# Fitting a nanobody to a bacterial glyoxalase-family protein

A surface that mixes nonpolar side chains, charged groups and exposed backbone poses a chemical problem: a binder must cover the greasy parts while giving the polar groups partners to replace the water they lose. The target here, a bacterial glyoxalase/bleomycin resistance protein/dioxygenase, offered a nanobody such a surface. All structures and outcomes below were computed, so each verdict reflects a predicted interface and not a measured affinity.

Target sequence: MDYKFSHIGIPTTENKNWDGFYEPGKIHYTEFNKDEYSIEWVKFDADSPMPELMRTVPHVAYFVDNMEDALQGKDILVDTFSPAEGVRVAFIKHNGTPVEFMEVKE

Starting nanobody: EVQLVESGGGLVQPGRSLTLSCAASGFAFRRATMGWYRQAPGKQRELVAAIYQDVTNYADSVKGRFTISRDNAKNSIYLQMNSLRPEDTALYYCAAREGFYTPDDTYWGQGTQVTVSS

In silico complex, binder last:
Amino acid sequence: MDYKFSHIGIPTTENKNWDGFYEPGKIHYTEFNKDEYSIEWVKFDADSPMPELMRTVPHVAYFVDNMEDALQGKDILVDTFSPAEGVRVAFIKHNGTPVEFMEVKE
Amino acid sequence: EVQLVESGGGLVQPGRSLTLSCAASGFAFRRATMGWYRQAPGKQRELVAAIYQDVTNYADSVKGRFTISRDNAKNSIYLQMNSLRPEDTALYYCAAREGFYTPDDTYWGQGTQVTVSS
Repeated sequence: MDYKFSHIGIPTTENKNWDGFYEPGKIHYTEFNKDEYSIEWVKFDADSPMPELMRTVPHVAYFVDNMEDALQGKDILVDTFSPAEGVRVAFIKHNGTPVEFMEVKE
Repeated sequence: EVQLVESGGGLVQPGRSLTLSCAASGFAFRRATMGWYRQAPGKQRELVAAIYQDVTNYADSVKGRFTISRDNAKNSIYLQMNSLRPEDTALYYCAAREGFYTPDDTYWGQGTQVTVSS
């Protein structure tokens, strides 16, 4: 499995100039590709259904070629969902740390 | 000012190849998602290929025949189109998207015509 680095997601309680809002997760976010250091800043509303680990601990994200292969045998934190057209993501727990897999569909 | 200038279109016979080029300026090229789209008469514009850094994505109809590439030193992307078919006939557009998730910052070139005909 080839992992290609994408970004680091950092939870914050500060209000920032958000680029978007993912309503099902109640997540405000900035675009990581516009950041010099590839940081995605995220803020979760108080009623977010996302797990506490995801809301409190920075995550590292990688592009994967095949989501199903990447998830095989992993400790799944948040199962596959689509934050934007053409993109599927999932979060696993790796040694207590959230890791995100990102699949860009053809 | 964002500019995307396509070149390399033309009339070719089925089974032949073409290379399209797109020269870009006016934005942070290395951080953008770049892509090729096409629109045939009477049809909606559709994605052909996209590239973000070294991650590529292709429409099913062109996978294995077309290759997108980028040259960051020249702020350019290319589309190598092999084994061309009549159904590949379309106006091909270069596109740039500055946001990864949000599509509302998409810039478009004027397009270059590809015609595949006997």

Residues are numbered sequentially along each chain, not by an antibody scheme. Each candidate was made from the best design so far and compared with it.

## 1. Positions 98 and 102

The first candidate had arginine in place of both Glu98 and Thr102, in the binder's CDR3 loop. Glu98 had made a backbone hydrogen bond to target Asn33, while Thr102 had bonded to target Glu31 through backbone and side chain.

The pair was predicted to be beneficial and was carried forward. The backbone bonds survived, and Arg102 traded the side-chain bond for one to the backbone of target Asp19. Binder Arg31 also gained a bond to the backbone of target Asn33. Positive charge probably suited this acidic neighbourhood, though neither swap could be credited alone.

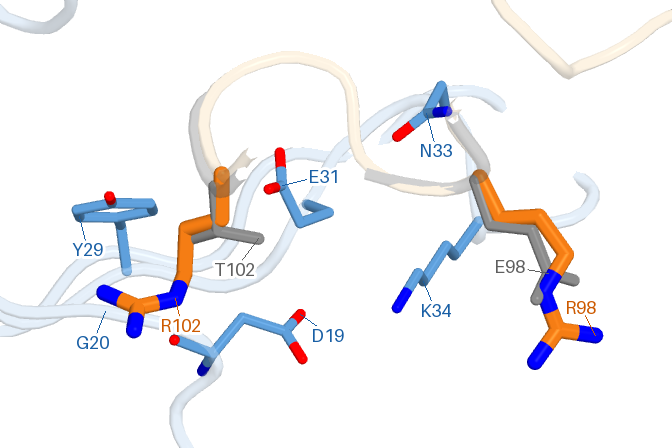
Arginines in place of Glu98 and Thr102 near target Asp19, Glu31 and Asn33, with old side chains gray, new ones orange and target residues blue. Only one of the repeated predictions is pictured each time, with dashes for its possible hydrogen bonds; the description keeps to bonds found in a majority of the models.

## 2. Position 100

Next came tyrosine in place of Phe100. This CDR3 residue had rested against target Phe32, Asn33, Phe63, Val87 and Met102, with backbone hydrogen bonds to Glu31 and Asn33.

The swap was predicted to be strongly deleterious, and no reliable binding pose emerged. Tyrosine adds only a hydroxyl, but burying that group among mostly nonpolar neighbours may have been costly.

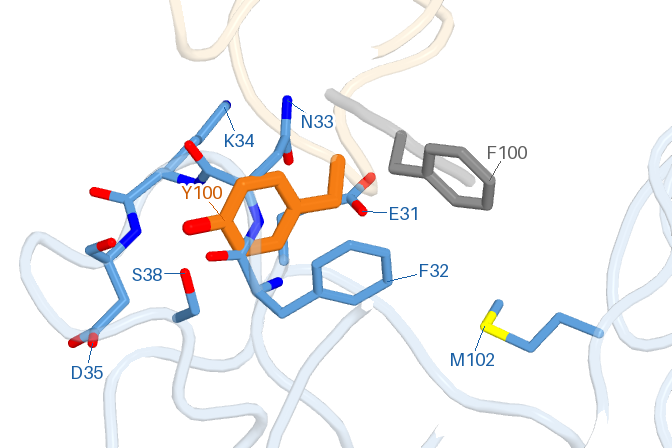
Tyrosine in place of Phe100, laid onto the earlier pose beside target Phe32, Asn33 and Met102.

## 3. Position 100

Proline in place of Phe100 altered the same residue, whose ring had met the target's nonpolar patch and whose backbone had bonded to target Glu31 and Asn33.

The predicted effect was strongly deleterious, with no dependable model of the complex. Proline lacks both an aromatic ring and a backbone NH, so it probably compromised packing and hydrogen bonding together.

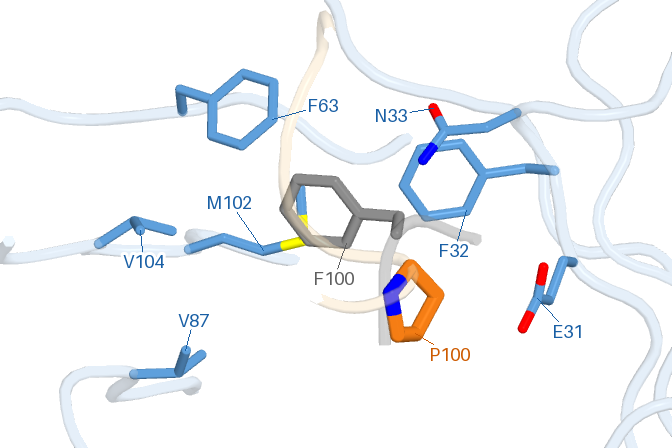
Proline in place of Phe100, with target Glu31, Phe32, Asn33 and Phe63.

## 4. Positions 52 and 102

This candidate combined valine in place of Tyr52, in CDR2, with asparagine in place of Arg102. The tyrosine had lain against target Phe32, Asn33 and Phe63, and the arginine had bonded to target Asp19 and Glu31.

Together they were predicted to be strongly deleterious. Val52 reached only target Phe63, and Asn102 kept only the backbone bond to target Glu31. Among other shifts, binder Arg98 and Phe100 lost their bonds to target Asn33. The shorter side chains may have left CDR3 less well supported.

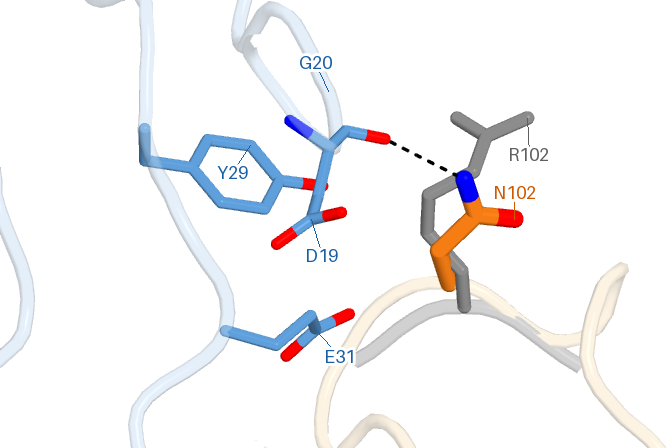
Asparagine in place of Arg102, near target Asp19, Tyr29 and Glu31.

## 5. Position 101

Lysine was tried in place of Tyr101, a CDR3 residue that had contacted target Tyr29, Glu31, Phe32, Pro83, Ala84 and Met102 and made a backbone bond to Glu31.

This was predicted to be strongly deleterious. The binder adopted a different pose, in which Lys101 formed salt bridges with target Glu40 and Glu100 and hydrogen bonds with target His7 and His59. These polar contacts apparently could not replace the ring's broad packing.

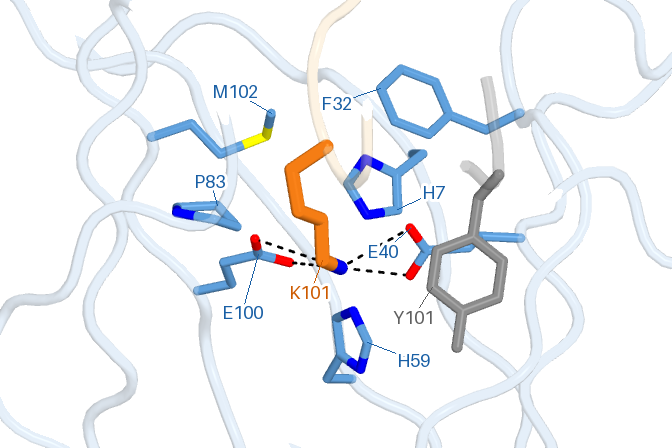
Lysine in place of Tyr101, with the old binder laid onto the new pose near target His7, Glu40, His59 and Glu100.

## 6. Positions 99 and 100

Phenylalanine in place of Gly99 accompanied tyrosine in place of Phe100. The glycine had only grazed target Glu31, Asn33 and Lys34, while Phe100 had covered the nonpolar patch.

The combination was predicted to be deleterious. Phe99 lay against target Asp19, Glu31 and Lys34, but Tyr100 missed target Val87, and the salt bridge from binder Asp105 to target Lys34 was among the other losses. Since the tyrosine alone had fared worse, the added ring may have partly compensated for it.

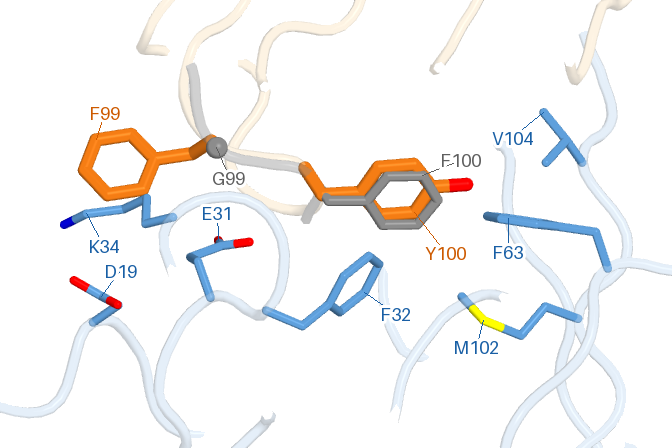
Phenylalanine in place of Gly99 and tyrosine in place of Phe100, with target Asp19, Phe32, Lys34 and Phe63.

## 7. Positions 102 and 105

Here CDR3 received serine in place of Arg102 and asparagine in place of Asp105. The arginine had bonded to target Asp19 and Glu31, and the aspartate had paired with target Lys34.

The candidate was predicted to be strongly deleterious. Ser102 retained only the backbone bond to target Glu31, and uncharged Asn105 scarcely reached target Lys34. The lost hydrogen bond, the lost salt bridge or both could have been responsible.

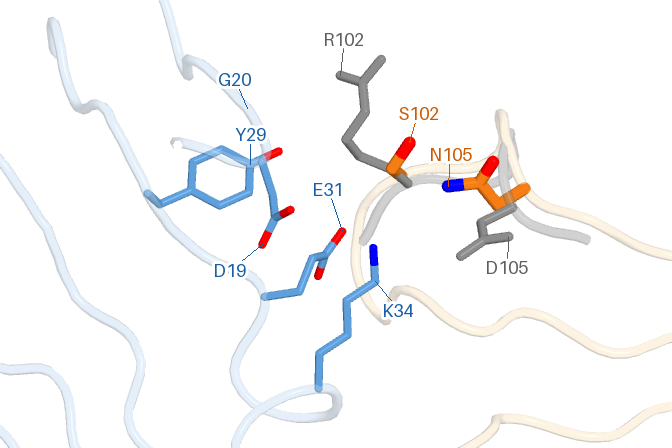
Serine in place of Arg102 and asparagine in place of Asp105, with target Asp19, Glu31 and Lys34.

## 8. Position 100

Glutamate in place of Phe100 exchanged the ring that had met target Phe32, Phe63, Val87 and Met102 for an acid.

The exchange was predicted to be strongly deleterious, and the binder could not be placed with confidence. A carboxylate is expensive to strip of water, and these nonpolar residues presumably offered little in return.

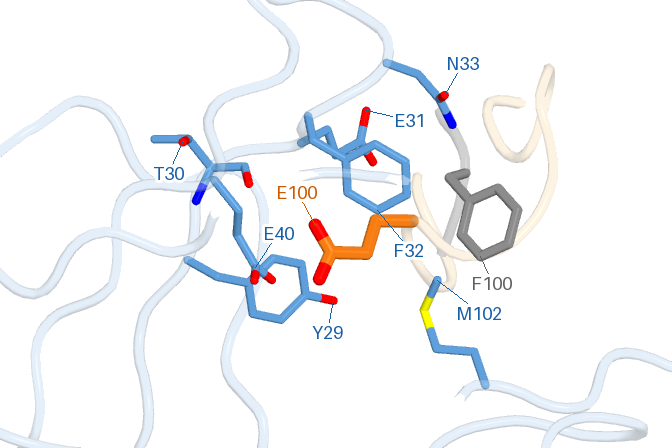
Glutamate in place of Phe100, near target Glu31, Phe32, Glu40 and Met102.

## 9. Positions 101 and 102

Histidine in place of Tyr101 came with lysine in place of Arg102. The tyrosine had spanned target residues including Tyr29, Phe32 and Pro83, while the arginine had reached the backbone of target Asp19.

These swaps were predicted to be strongly deleterious, leaving no trustworthy pose to interpret. Although both look conservative, histidine is smaller and more polar than tyrosine, and lysine has fewer hydrogen-bonding options than arginine. Either difference might have mattered.

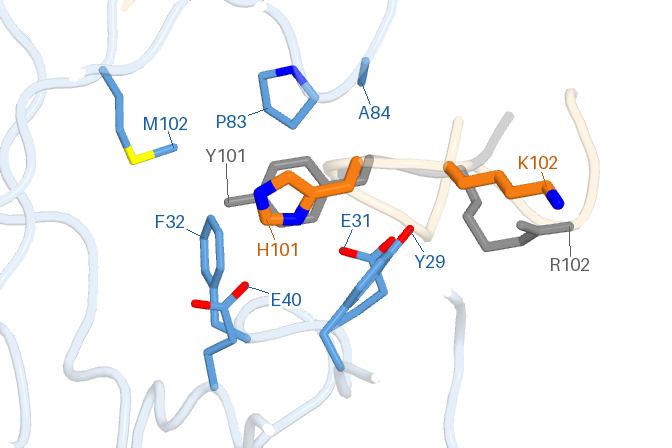
Histidine in place of Tyr101 and lysine in place of Arg102, with target Tyr29, Glu31 and Pro83.

## 10. Position 105

The only swap here was alanine in place of Asp105, the CDR3 partner of target Lys34.

It was predicted to be strongly deleterious. Ala105 made no lasting contact with the target. Because nothing else was swapped, this candidate pointed more directly than candidate 7 to the value of the salt bridge.

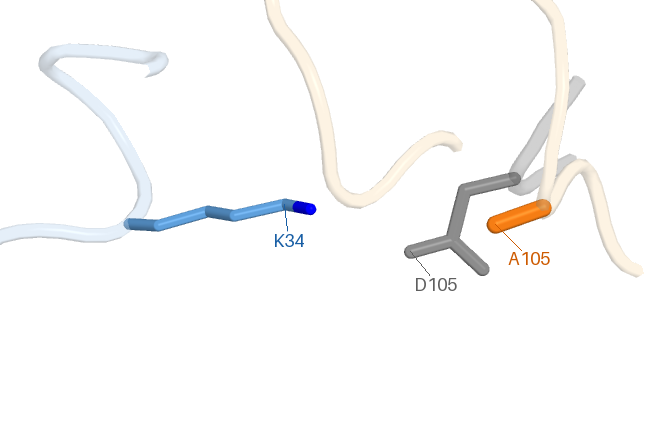
Alanine in place of Asp105, with target Lys34.

## 11. Position 101

Isoleucine went in place of Tyr101, whose contacts had included target Tyr29, Phe32, Pro83, Ala84 and Met102.

The prediction was strongly deleterious, and the pose was uncertain. Taken with the lysine result, this suggested that the site favored a broad, flat ring and that hydrophobicity alone was insufficient.

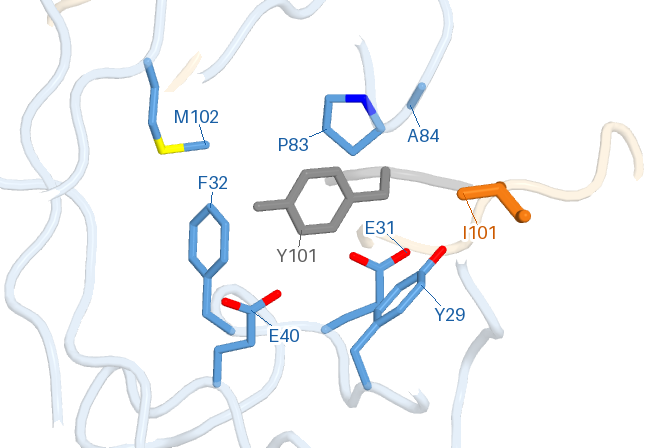
Isoleucine in place of Tyr101, laid onto the earlier pose beside target Tyr29, Phe32 and Pro83.

## 12. Position 57

In CDR2, valine was put in place of Asn57. In the best design so far, the asparagine had touched target Lys105 and Glu106 and hydrogen bonded to the backbone of that lysine.

This swap was predicted to be beneficial and was kept. Val57 gave up the hydrogen bond but added target Val104 to its neighbours, and binder Asp60 gained a backbone bond to target Glu106. Compact nonpolar packing probably outweighed a bond that water could also supply.

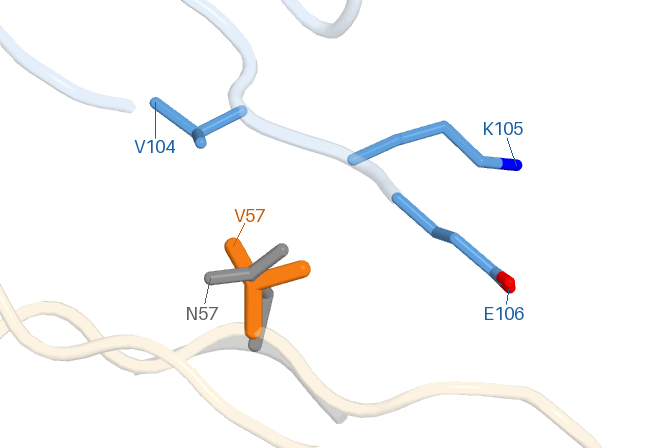
Valine in place of Asn57, beside target Val104, Lys105 and Glu106.

## 13. Position 106

Serine in place of Thr106 removed a methyl group from a CDR3 residue that had no persistent target contact.

The change was predicted to be neutral and was not retained. Ser106 likewise stayed clear of the target, so the methyl group seemed to matter little.

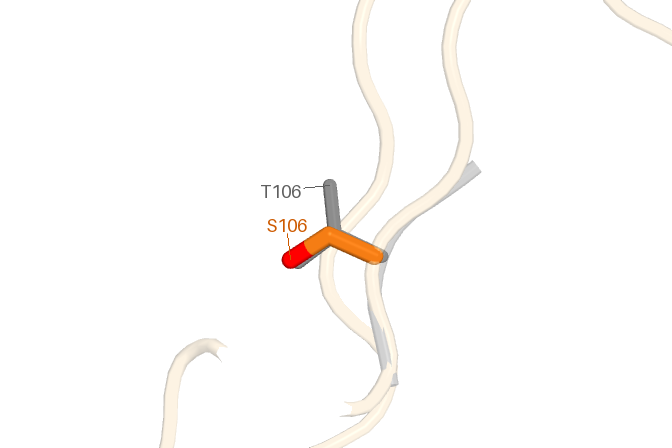
Serine in place of Thr106, with no target residue close enough to draw.

## 14. Position 33

Valine in place of Thr33 exchanged a hydroxyl for a methyl in CDR1. The threonine had made no consistent contact with the target.

The swap was predicted to be beneficial and joined the best design so far. Binder Val33 only brushed target Asn33, which hardly explained the gain. An effect on packing among the binder's own loops was one possibility.

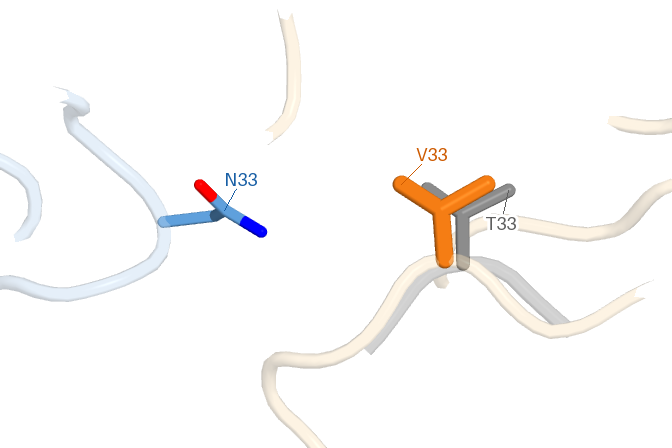
Valine in place of binder Thr33, near target Asn33.

## 15. Positions 55 and 57

CDR2 next received aspartate in place of Val55 and arginine in place of Val57. Val55 had leaned on target Phe63, and Val57 on target Val104, Lys105 and Glu106.

The pair was predicted to be strongly deleterious. Asp55 still met target Phe63, but Arg57 only skimmed target Val104 and Glu106, and binder Asp54 lost its packing against target Lys4. Charged groups likely suited these packing positions poorly, although their separate effects were unknown.

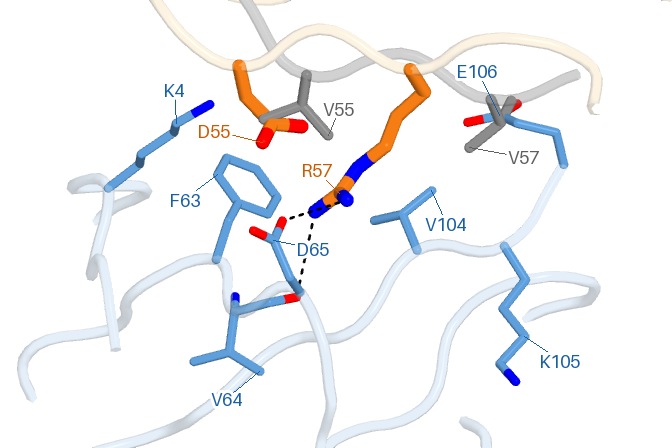
Aspartate in place of Val55 and arginine in place of Val57, with target Lys4, Phe63, Val104 and Glu106.

## 16. Positions 52 and 100

This candidate had threonine in place of Tyr52 and valine in place of Phe100. Both aromatic residues had contacted target Phe32, Asn33 and Phe63.

Replacing them was predicted to be strongly deleterious, and no convincing pose was found. Short, branched side chains probably could not cover the patch that the rings had shared, but the blame could not be divided.

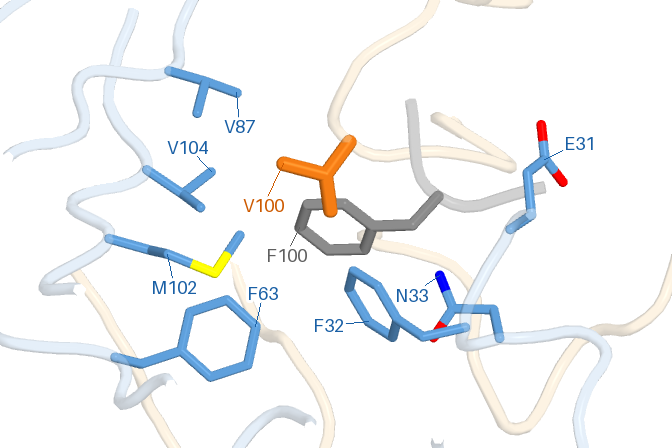
Valine in place of Phe100, with target Phe32, Phe63, Val87 and Met102.

## 17. Position 98

Tyrosine was introduced in place of Arg98, which had made a backbone hydrogen bond to target Asn33.

The swap was predicted to be strongly deleterious. That bond persisted, and binder Leu47 gained contact with target Glu106, so the contacts did not explain the result. Arginine may have contributed through longer-range attraction or through the shape of CDR3.

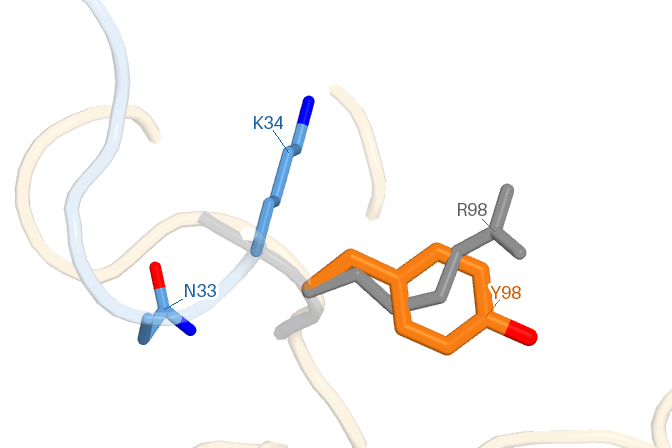
Tyrosine in place of Arg98, near target Asn33 and Lys34.

## 18. Positions 52 and 99

Methionine in place of Tyr52 was paired with tyrosine in place of Gly99. Tyr52 had pressed against target Phe32, Asn33 and Phe63, whereas Gly99 had lightly touched target Glu31, Asn33 and Lys34.

The result was predicted to be strongly deleterious. Tyr99 lay against target Glu31 and Lys34, and binder Tyr101 gained a bond to target Glu40. However, Met52 no longer reached target Asn33, and binder Arg31 lost its backbone bond to that residue. The new contacts apparently did not make up for these and other losses.

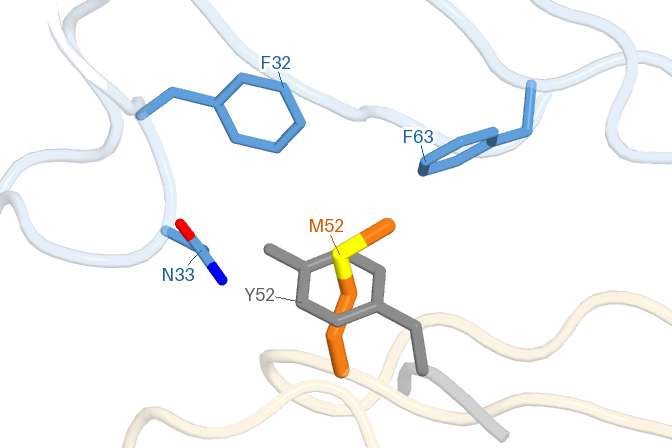
Methionine in place of Tyr52, with target Phe32, Asn33 and Phe63.

## The resulting design

The best design overall was candidate 14, with valines in place of Thr33 and Asn57 and arginines in place of Glu98 and Thr102. Relative to the start, these swaps together were predicted to be strongly beneficial, and the interface was modelled with confidence.

Final nanobody: EVQLVESGGGLVQPGRSLTLSCAASGFAFRRAVMGWYRQAPGKQRELVAAIYQDVTVYADSVKGRFTISRDNAKNSIYLQMNSLRPEDTALYYCAARRGFYRPDDTYWGQGTQVTVSS

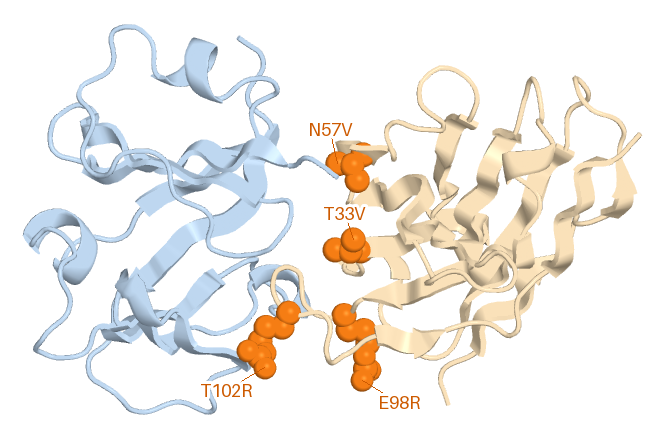
The whole final complex, with the target pale blue, the binder pale orange and the side chains that differ from the start as orange spheres.

## What this target wanted from a binder

The predictions favored an aromatic core, with binder Phe100 on the target's patch of Phe32, Phe63, Val87 and Met102, and binder Tyr101 extending toward target Tyr29 and Pro83. Binder Tyr52 appeared to complete this core, though it was never swapped alone. Backbone hydrogen bonds from CDR3 to target Glu31 and Asn33 ran alongside.

Around the core, they favored an acid at binder position 105 to meet target Lys34, and arginines at binder positions 98 and 102, although position 102 was only changed in combination. Small nonpolar valines were preferred at binder positions 33 and 57, and less certainly at 55.

The predictions argued against shrinking the core rings or making them more polar, putting proline at position 100, removing the charge at 98 or 105, and placing charges at 55 and 57 together. Bulky rings at position 99 appeared only in deleterious pairs, so glycine remained the better-supported choice there.